Designing an antibody Fv against a bacterial carrier domain-containing protein

The target was a bacterial carrier domain-containing protein, or possibly one domain of it: MEQLDTTIFEALLAVAPEADPAALDPERPFRDQIDIDSVDFLNFVLGLEKRLNISVPDLEYPQLSTLAGCRAFLARAVESC

The starting heavy and light chains, each numbered sequentially, were: VH: QVQLQESGPGLVKPSETLSLTCTVSGFSVSSYYWHWVRQAPGKGLEWLGVIDKSGKTTYNTPFTSRLTISVDTSKNQFSLKLSSVTAADTAVYYCARTEHPAFDHWGQGTLVTVSS VL: EIVLTQSPDFQSVTPKEKVTITCRASQSIFMQLHWYQQKPDQSPKLLIKHISVLESGIPSRFSGSGSGTDFTLTINSLEAEDAATYYCQQVGPGTITFGQGTKLEIK

Predicted complex (target, then binder):
Amino acid sequence: MEQLDTTIFEALLAVAPEADPAALDPERPFRDQIDIDSVDFLNFVLGLEKRLNISVPDLEYPQLSTLAGCRAFLARAVESC
Amino acid sequence: QVQLQESGPGLVKPSETLSLTCTVSGFSVSSYYWHWVRQAPGKGLEWLGVIDKSGKTTYNTPFTSRLTISVDTSKNQFSLKLSSVTAADTAVYYCARTEHPAFDHWGQGTLVTVSS
Amino acid sequence: EIVLTQSPDFQSVTPKEKVTITCRASQSIFMQLHWYQQKPDQSPKLLIKHISVLESGIPSRFSGSGSGTDFTLTINSLEAEDAATYYCQQVGPGTITFGQGTKLEIK
């Protein structure tokens, strides 16, 4: 779940409303599973930052390309703040 | 307006430490990701490293043993120290900021020459 | 580490022409590809972020496209002030790299 998954799925559905979060393979890039372009991905990351009041480091953007990567990054980011 | 300004000696002797400071105005140095990038004469851009909001640094692999990036929040500055320099370290040095990892602000650049 | 190879290294161009610059990555890039313009004796300037998003204040004659390993910067109807060196840049695991640059000169 938990709380982080809910936040990730809300941010994702805001930019890709046709997506089915329950069908996502956590290890595959979002782009391989849903119709998301570079502007949509940027808005997804901005949405995470806003919802969690965090800032995503430059070198972590590639990690956010998968659900598993988002979970791992956000668990650490929320814990330290 | 966010502005970045490099300062430091333009001439450094071989084997010594190159030391530069970037003064940030218009924004807090605590708010973004601050980088050093250099450009040897007639060459392309080379990323050196970054310091994040918490003071954590990441350096480009060739520089991990020689490079230190630090921040002084009281002066709104961040700094570069590169030890054991050679002529190969002669370059224009830029400080720069990223947001959503594009370099949206750059300093004017300062040429540092390593020469006897 | 991801290597970015630009083509061409240099091009002599005529105003009003369409100019295309390519950037090829050694590995697939997930959306973190950016373009910069650098005029002689000046700092680089951000043109396009996230492959295709024009930075505020950049003329609409500039555009970007691409995916995977192949990316393109296009200048529709070149202006004299577009004579500069252009760099692509990516964010990879643990590092940031730039292409070697493409210099455009006016004939």
């Amino acid at each position: 779940m938990e709380q982080l998954d809910t936040t990730i799925f809300e941010a994702l559905l805001a930019v890709a409303p046709e997506a089915d979060p329950a069908a996502l393979d956590p290890e595959r890039p979002f782009r391989d599973q849903i119709d998301i372009d570079s502007v949509d991905f940027l808005n997804f990351v901005l949405g995470l930052e806003k919802r969690l009041n965090i800032s995503v480091p430059d070198l972590e953007y590639p990690q956010l390309s998968t659900l598993a990567g988002c979970r791992a990054f956000l668990a650490r980011a929320v814990e330290s703040c | 307006q966010v502005q970045l300004q490099e300062s430091g000696p333009g001439l450094v002797k071989p084997s010594e430490t190159l030391s530069l400071t970037c003064t940030v105005s218009g924004f807090s140095v605590s708010s973004y990701y601050w980088h050093w990038v250099r450009q040897a004469p007639g060459k392309g851009l080379e990323w050196l490293g970054v310091i994040d909001k918490s003071g954590k640094t990441t350096y480009n692999t060739p520089f991990t043993s020689r490079l230190t990036i630090s921040v002084d929040t009281s002066k709104n500055q961040f700094s570069l120290k590169l030890s054991s320099v050679t002529a190969a370290d002669t370059a224009v040095y830029y400080c720069a900021r990223t947001e959503h990892p594009a370099f949206d602000h750059w300093g004017q650049g300062t040429l540092v020459t390593v020469s006897s | 580490e991801i290597v970015l190879t630009q083509s061409p290294d240099f091009q002599s161009v005529t105003p009003k022409e369409k100019v295309t610059i390519t950037c090829r990555a050694s590995q697939s890039i997930f959306m973190q590809l950016h373009w910069y313009q650098q005029k002689p004796d000046q700092s680089p300037k951000l043109l396009i972020k996230h492959i295709s998003v024009l930075e505020s204040g950049i003329p609409s004659r500039f555009s970007g496209s691409g995916s995977g390993t192949d990316f393109t910067l296009t200048i529709n109807s070149l202006e004299a002030e577009d004579a500069a060196t252009y760099y692509c840049q990516q964010v990879g695991p643990g590092t940031i790299t730039f292409g070697q640059g493409t210099k455009l000169e006016i004939k």

All structures and binding outcomes described here came from computed models of the complex, and none was measured.

With heavy Y33E, the first trial, predicted binding improved greatly. The tyrosine in CDR-H1 had rested against target P57 and D58. Glutamate kept those contacts and added a hydrogen bond to the backbone of D58. That bond probably outweighed both the repulsion between the neighbouring acids and the loss of contacts from heavy H100 to target L46 and from light H50 to target L42. This design became the template, the best so far and the basis for further substitutions.

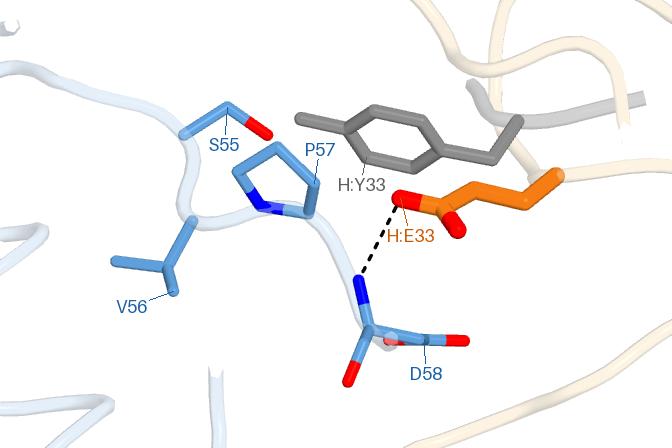
Heavy Y33E is shown beside target P57 and D58, with the old side chain gray, the new one orange and target residues blue. Only one of the repeated predictions is pictured each time, with dashes for its possible hydrogen bonds; the description keeps to bonds found in a majority of the models.

After heavy H100E and light M31K, the binder was predicted to hold the target far more loosely than the template did. Heavy H100, in CDR-H3, had touched target L42 and hydrogen-bonded to Y61, while light M31, in CDR-L1, had lain across target R31, I36, D37, S38 and F41. The variant could not be placed reliably, so its contacts were unknown. A lysine near target R31 and F41 may have been unfavorable, as may a glutamate near target acids, but neither could be blamed alone. Both were dropped.

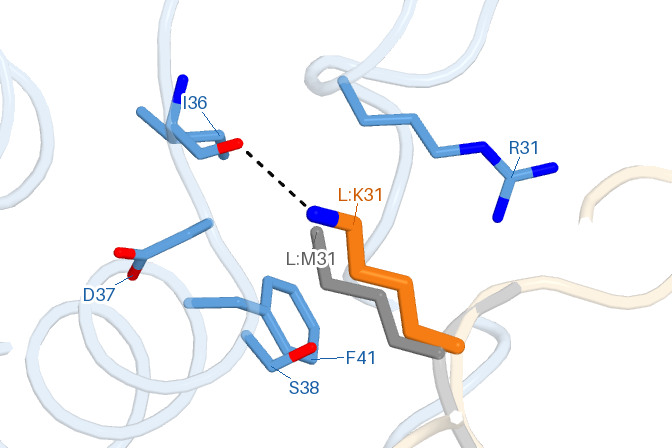
Light M31K is shown with target R31, I36, D37, S38 and F41.

What happened to predicted binding with heavy H100K was that it stayed put. Lysine gave up the hydrogen bond to target Y61 but kept contact with L42, reached L46 and formed a salt bridge with E49. Elsewhere, heavy K53 gained a hydrogen bond to target S55, and light H50 met target L42 again. The gains and the loss apparently balanced, and the template kept its histidine.

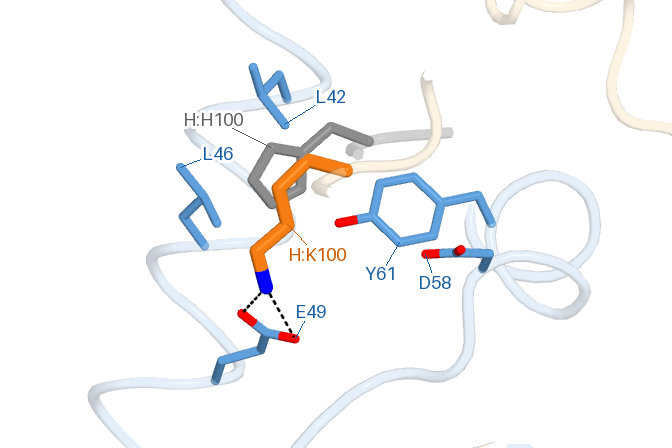
Heavy H100K is shown with target L42, L46, E49 and Y61.

According to the prediction, heavy E33M made the binder much worse at holding the target. Methionine still lay against target P57 and D58 but lacked the hydrogen bond to the D58 backbone. Removing the charge repulsion did not compensate, nor did regained contacts from heavy H35, K53 and H100. Since tyrosine and methionine both offered only packing and both fared far worse than glutamate, the backbone bond was the likeliest reason for the difference. Heavy E33 stayed.

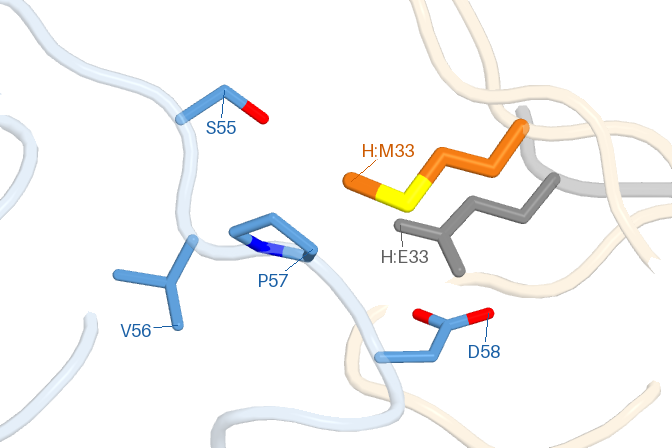
Heavy E33M is shown with target S55, V56, P57 and D58.

The variant with heavy P101T and light Q32F, set against the template, was a stronger predicted binder. In CDR-H3, threonine preserved the proline's contacts with target D58 and Y61 and added a backbone hydrogen bond to D58, plausibly because it has the amide hydrogen that proline lacks. In CDR-L1, glutamine had only grazed target F41 and Y61, whereas phenylalanine settled against both and against P62, a nonpolar patch well suited to an aromatic ring. Either substitution could have supplied the gain, and both entered the template.

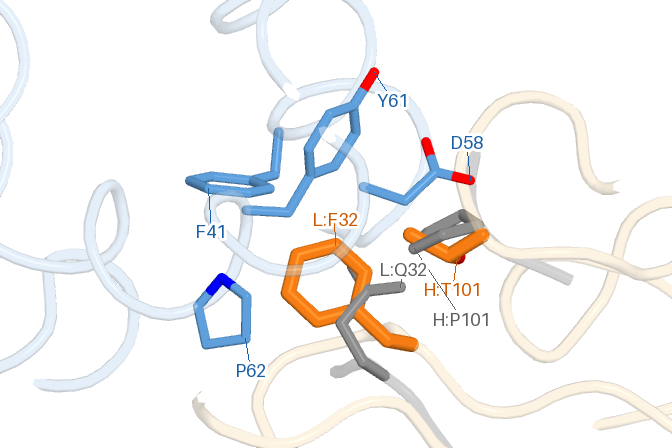
Heavy P101T and light Q32F are shown with target F41, D58, Y61 and P62.

Introducing heavy E99K and light I51L gave no real shift in predicted binding. Heavy position 99 only brushed target D58 with either charge, and light position 51, in CDR-L2, traded a glancing contact with target S38 for one with R31. Both seemed too peripheral to matter, and neither substitution was kept.

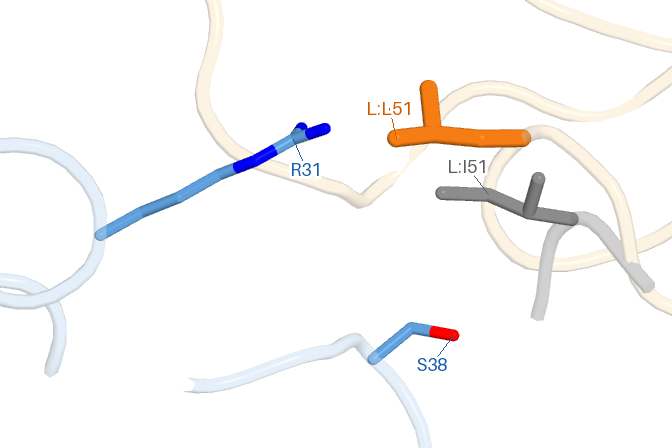
Light I51L is shown with target R31 and S38.

With light F30L, modelled binding held steady. The phenylalanine had leaned on target R31, F41 and S65 and made a backbone hydrogen bond to R31, while leucine hardly reached R31. Light M31 also lost touch with target S38. A new salt bridge between heavy K56 and target E60 may have offset these losses. The template was unchanged.

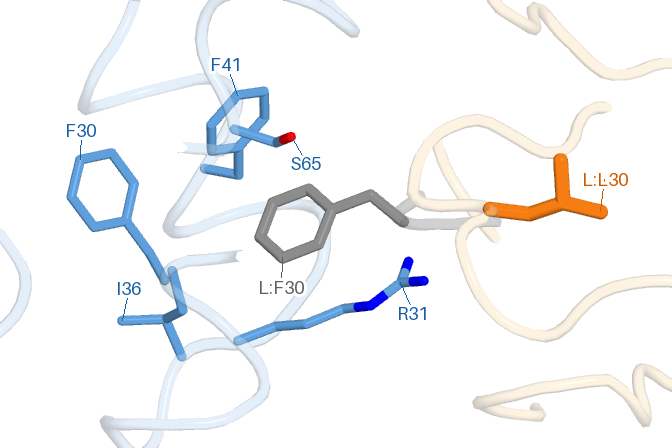
Light F30L is shown with target R31, F41 and S65.

After heavy T98G, the binder was expected to hold the target about as tightly as the template did. Removing this CDR-H3 side chain cost a hydrogen bond to target D58, but heavy H100 gained a backbone hydrogen bond to the same residue, which perhaps stood in for it. The threonine was retained.

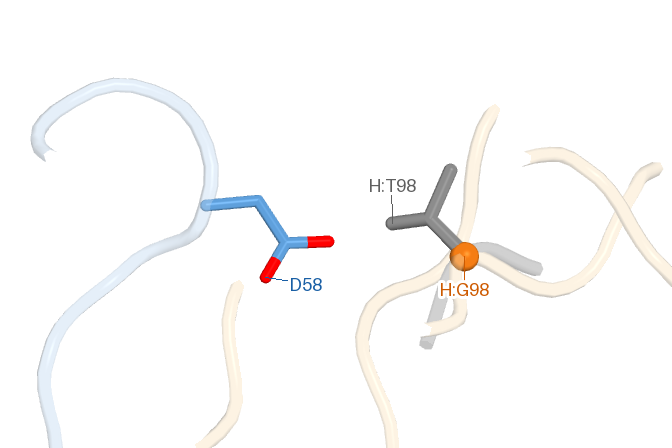
Heavy T98G is shown with target D58.

When light F30D and light H50Y were tried together, predicted binding stayed where it was. Aspartate replaced the phenylalanine's packing and backbone hydrogen bond with a salt bridge to target R31. In CDR-L2, tyrosine exchanged the histidine's backbone hydrogen bond to target S38 for contact with L42, and heavy H100 gained packing against target Y61. Neither substitution was adopted, though the result again suggested that light position 30 did not need a ring.

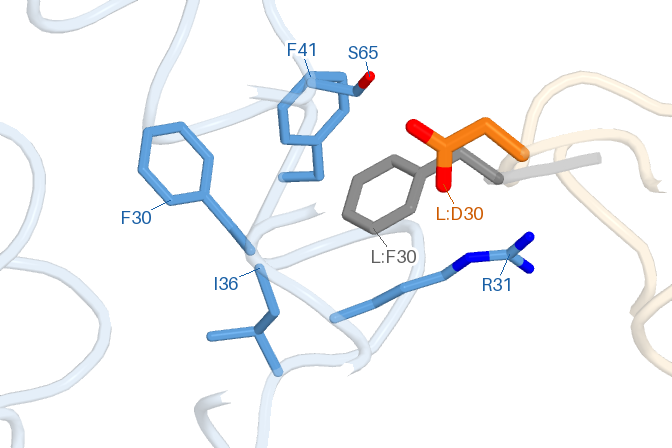
Light F30D is shown with target R31, F41 and S65.

According to the prediction, light P93E made the binder no better or worse at holding the target. The CDR-L3 proline had only skimmed target L59 and P62, and glutamate found no lasting partner, so there was apparently little to lose or gain. The template kept proline.

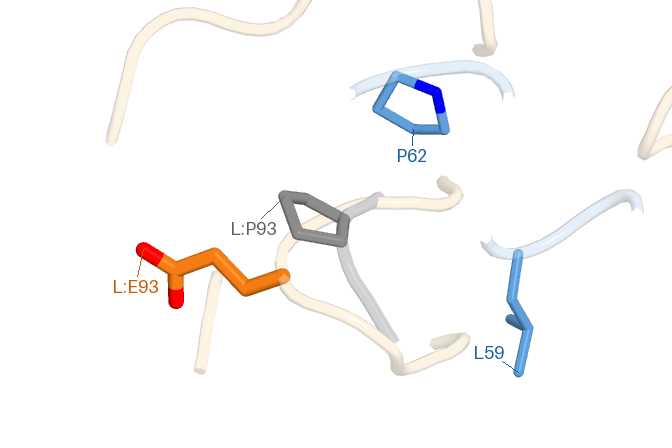
Light P93E is shown with target L59 and P62.

The light M31F variant, set against the template, was computed to be a stronger binder. Methionine had been touching target D37, S38 and F41, and phenylalanine covered these and R31 as well. A broad, rigid ring probably fitted the surface between the target's arginine and phenylalanine better than a flexible chain did. The gain came although light H50 lost its backbone hydrogen bond to target S38, and light F31 joined the template.

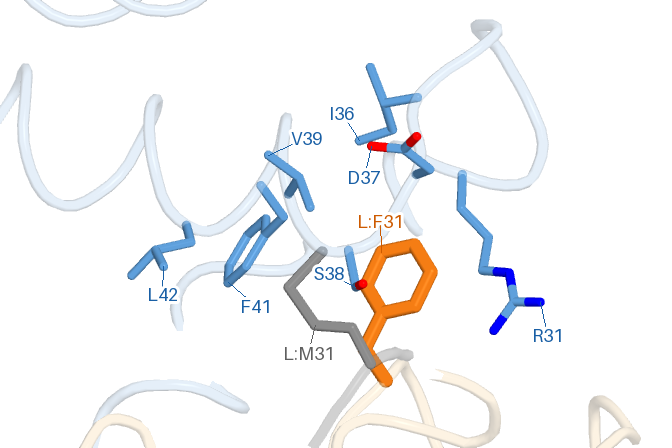
Light M31F is shown with target R31, D37, S38 and F41.

Introducing light F32Y brought a decline in predicted binding. Tyrosine kept the ring's contacts with target F41, Y61 and P62 and even added a hydrogen bond to the Y61 backbone, so the contacts did not explain the result. Burying a hydroxyl in this nonpolar patch may have cost more than the bond repaid. Phenylalanine stayed.

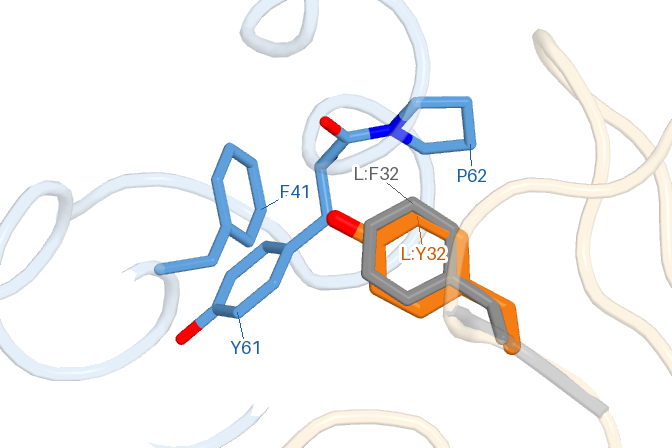
Light F32Y is shown with target F41, Y61 and P62.

With heavy T101L and light F32L, predicted binding weakened. Heavy L101 still met target D58 and Y61 but lost the backbone hydrogen bond to D58. Light L32 touched only target P62, letting go of F41 and Y61. Heavy H100 also lost its hydrogen bond to target Y61, and light V91 its contact with target P62. Either leucine could have been responsible, and both were discarded.

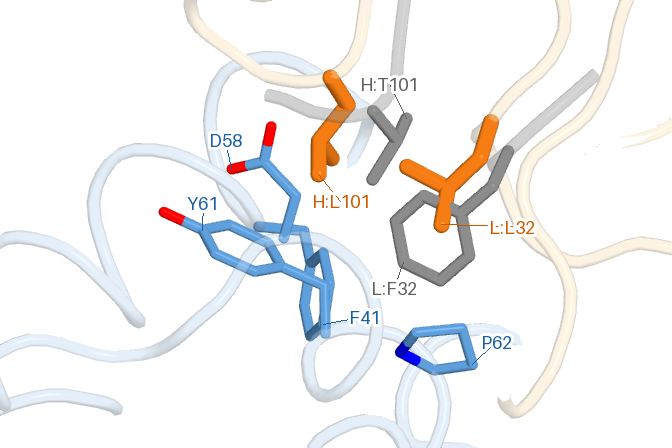
Heavy T101L and light F32L are shown with target F41, D58, Y61 and P62.

After light I29V, the modelled binder held on about as tightly as the template. The CDR-L1 isoleucine had made only marginal contact with target R31, and the shorter valine made no consistent contact, so this side chain probably contributed little. It was left as isoleucine.

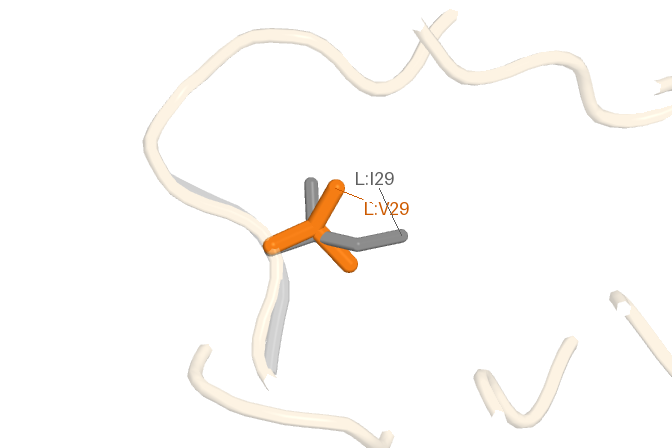
Light I29V is shown with no target residue close enough to be drawn.

What happened with heavy T101M and light G94L was that predicted binding went down. Methionine kept the threonine's backbone hydrogen bond to target D58 and its packing with D58 and Y61, while light position 94, in CDR-L3, remained at the fringe of target L59. The visible loss was the hydrogen bond from heavy H100 to target Y61, as in the variant with heavy L101. A larger residue at 101 may have disturbed its neighbour, though replacing the flexible light-chain glycine could also have hurt. Neither substitution was kept.

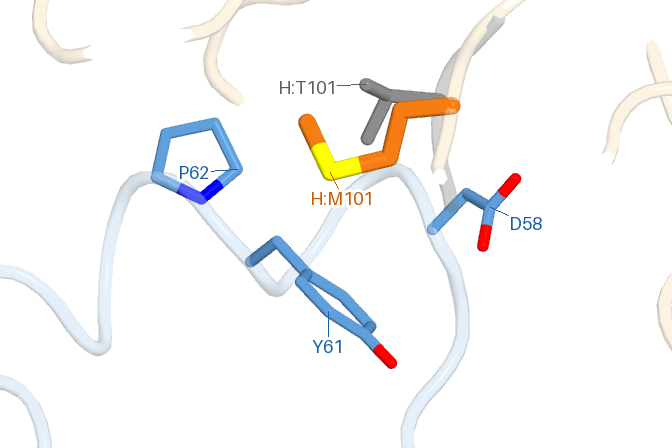
Heavy T101M is shown with target D58, Y61 and P62.

The best design overall carried heavy Y33E and P101T with light M31F and Q32F. Its interface was modelled with confidence, and it was predicted to bind far better than the starting design: VH: QVQLQESGPGLVKPSETLSLTCTVSGFSVSSYEWHWVRQAPGKGLEWLGVIDKSGKTTYNTPFTSRLTISVDTSKNQFSLKLSSVTAADTAVYYCARTEHTAFDHWGQGTLVTVSS VL: EIVLTQSPDFQSVTPKEKVTITCRASQSIFFFLHWYQQKPDQSPKLLIKHISVLESGIPSRFSGSGSGTDFTLTINSLEAEDAATYYCQQVGPGTITFGQGTKLEIK

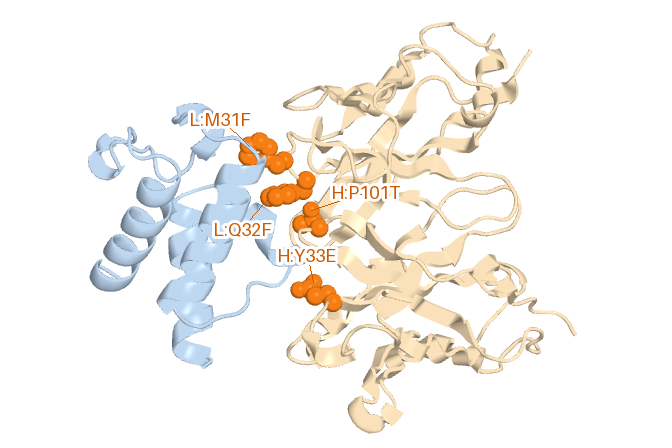
The whole final complex is shown with the target pale blue, the binder pale orange and the side chains that differ from the start as orange spheres.

The predictions favored a binder that met target D58 with hydrogen bonds and the nearby nonpolar surface with aromatic rings. On the heavy chain, the clearest preference was glutamate at 33, reaching the D58 backbone. Threonine at 101 also bonded to D58, though it was never tested alone, and position 100 accepted histidine or lysine beside target L42. On the light chain, phenylalanine was favored at 31, against target R31 and F41, and at 32, against target F41, Y61 and P62. Heavy W47, V50 and T58 and light V91 and I96 surrounded target L59 but were never varied. Heavy 98 and 99 and light 29, 30, 50, 51 and 93 tolerated the substitutions tried, without benefit.

The predictions argued against side chains that merely pack at heavy 33 and against a hydroxyl on the ring at light 32. Less certainly, because they were tried in pairs, they disfavored glutamate at heavy 100 with lysine at light 31, and bulkier residues at heavy 101 with leucine at light 32 or 94.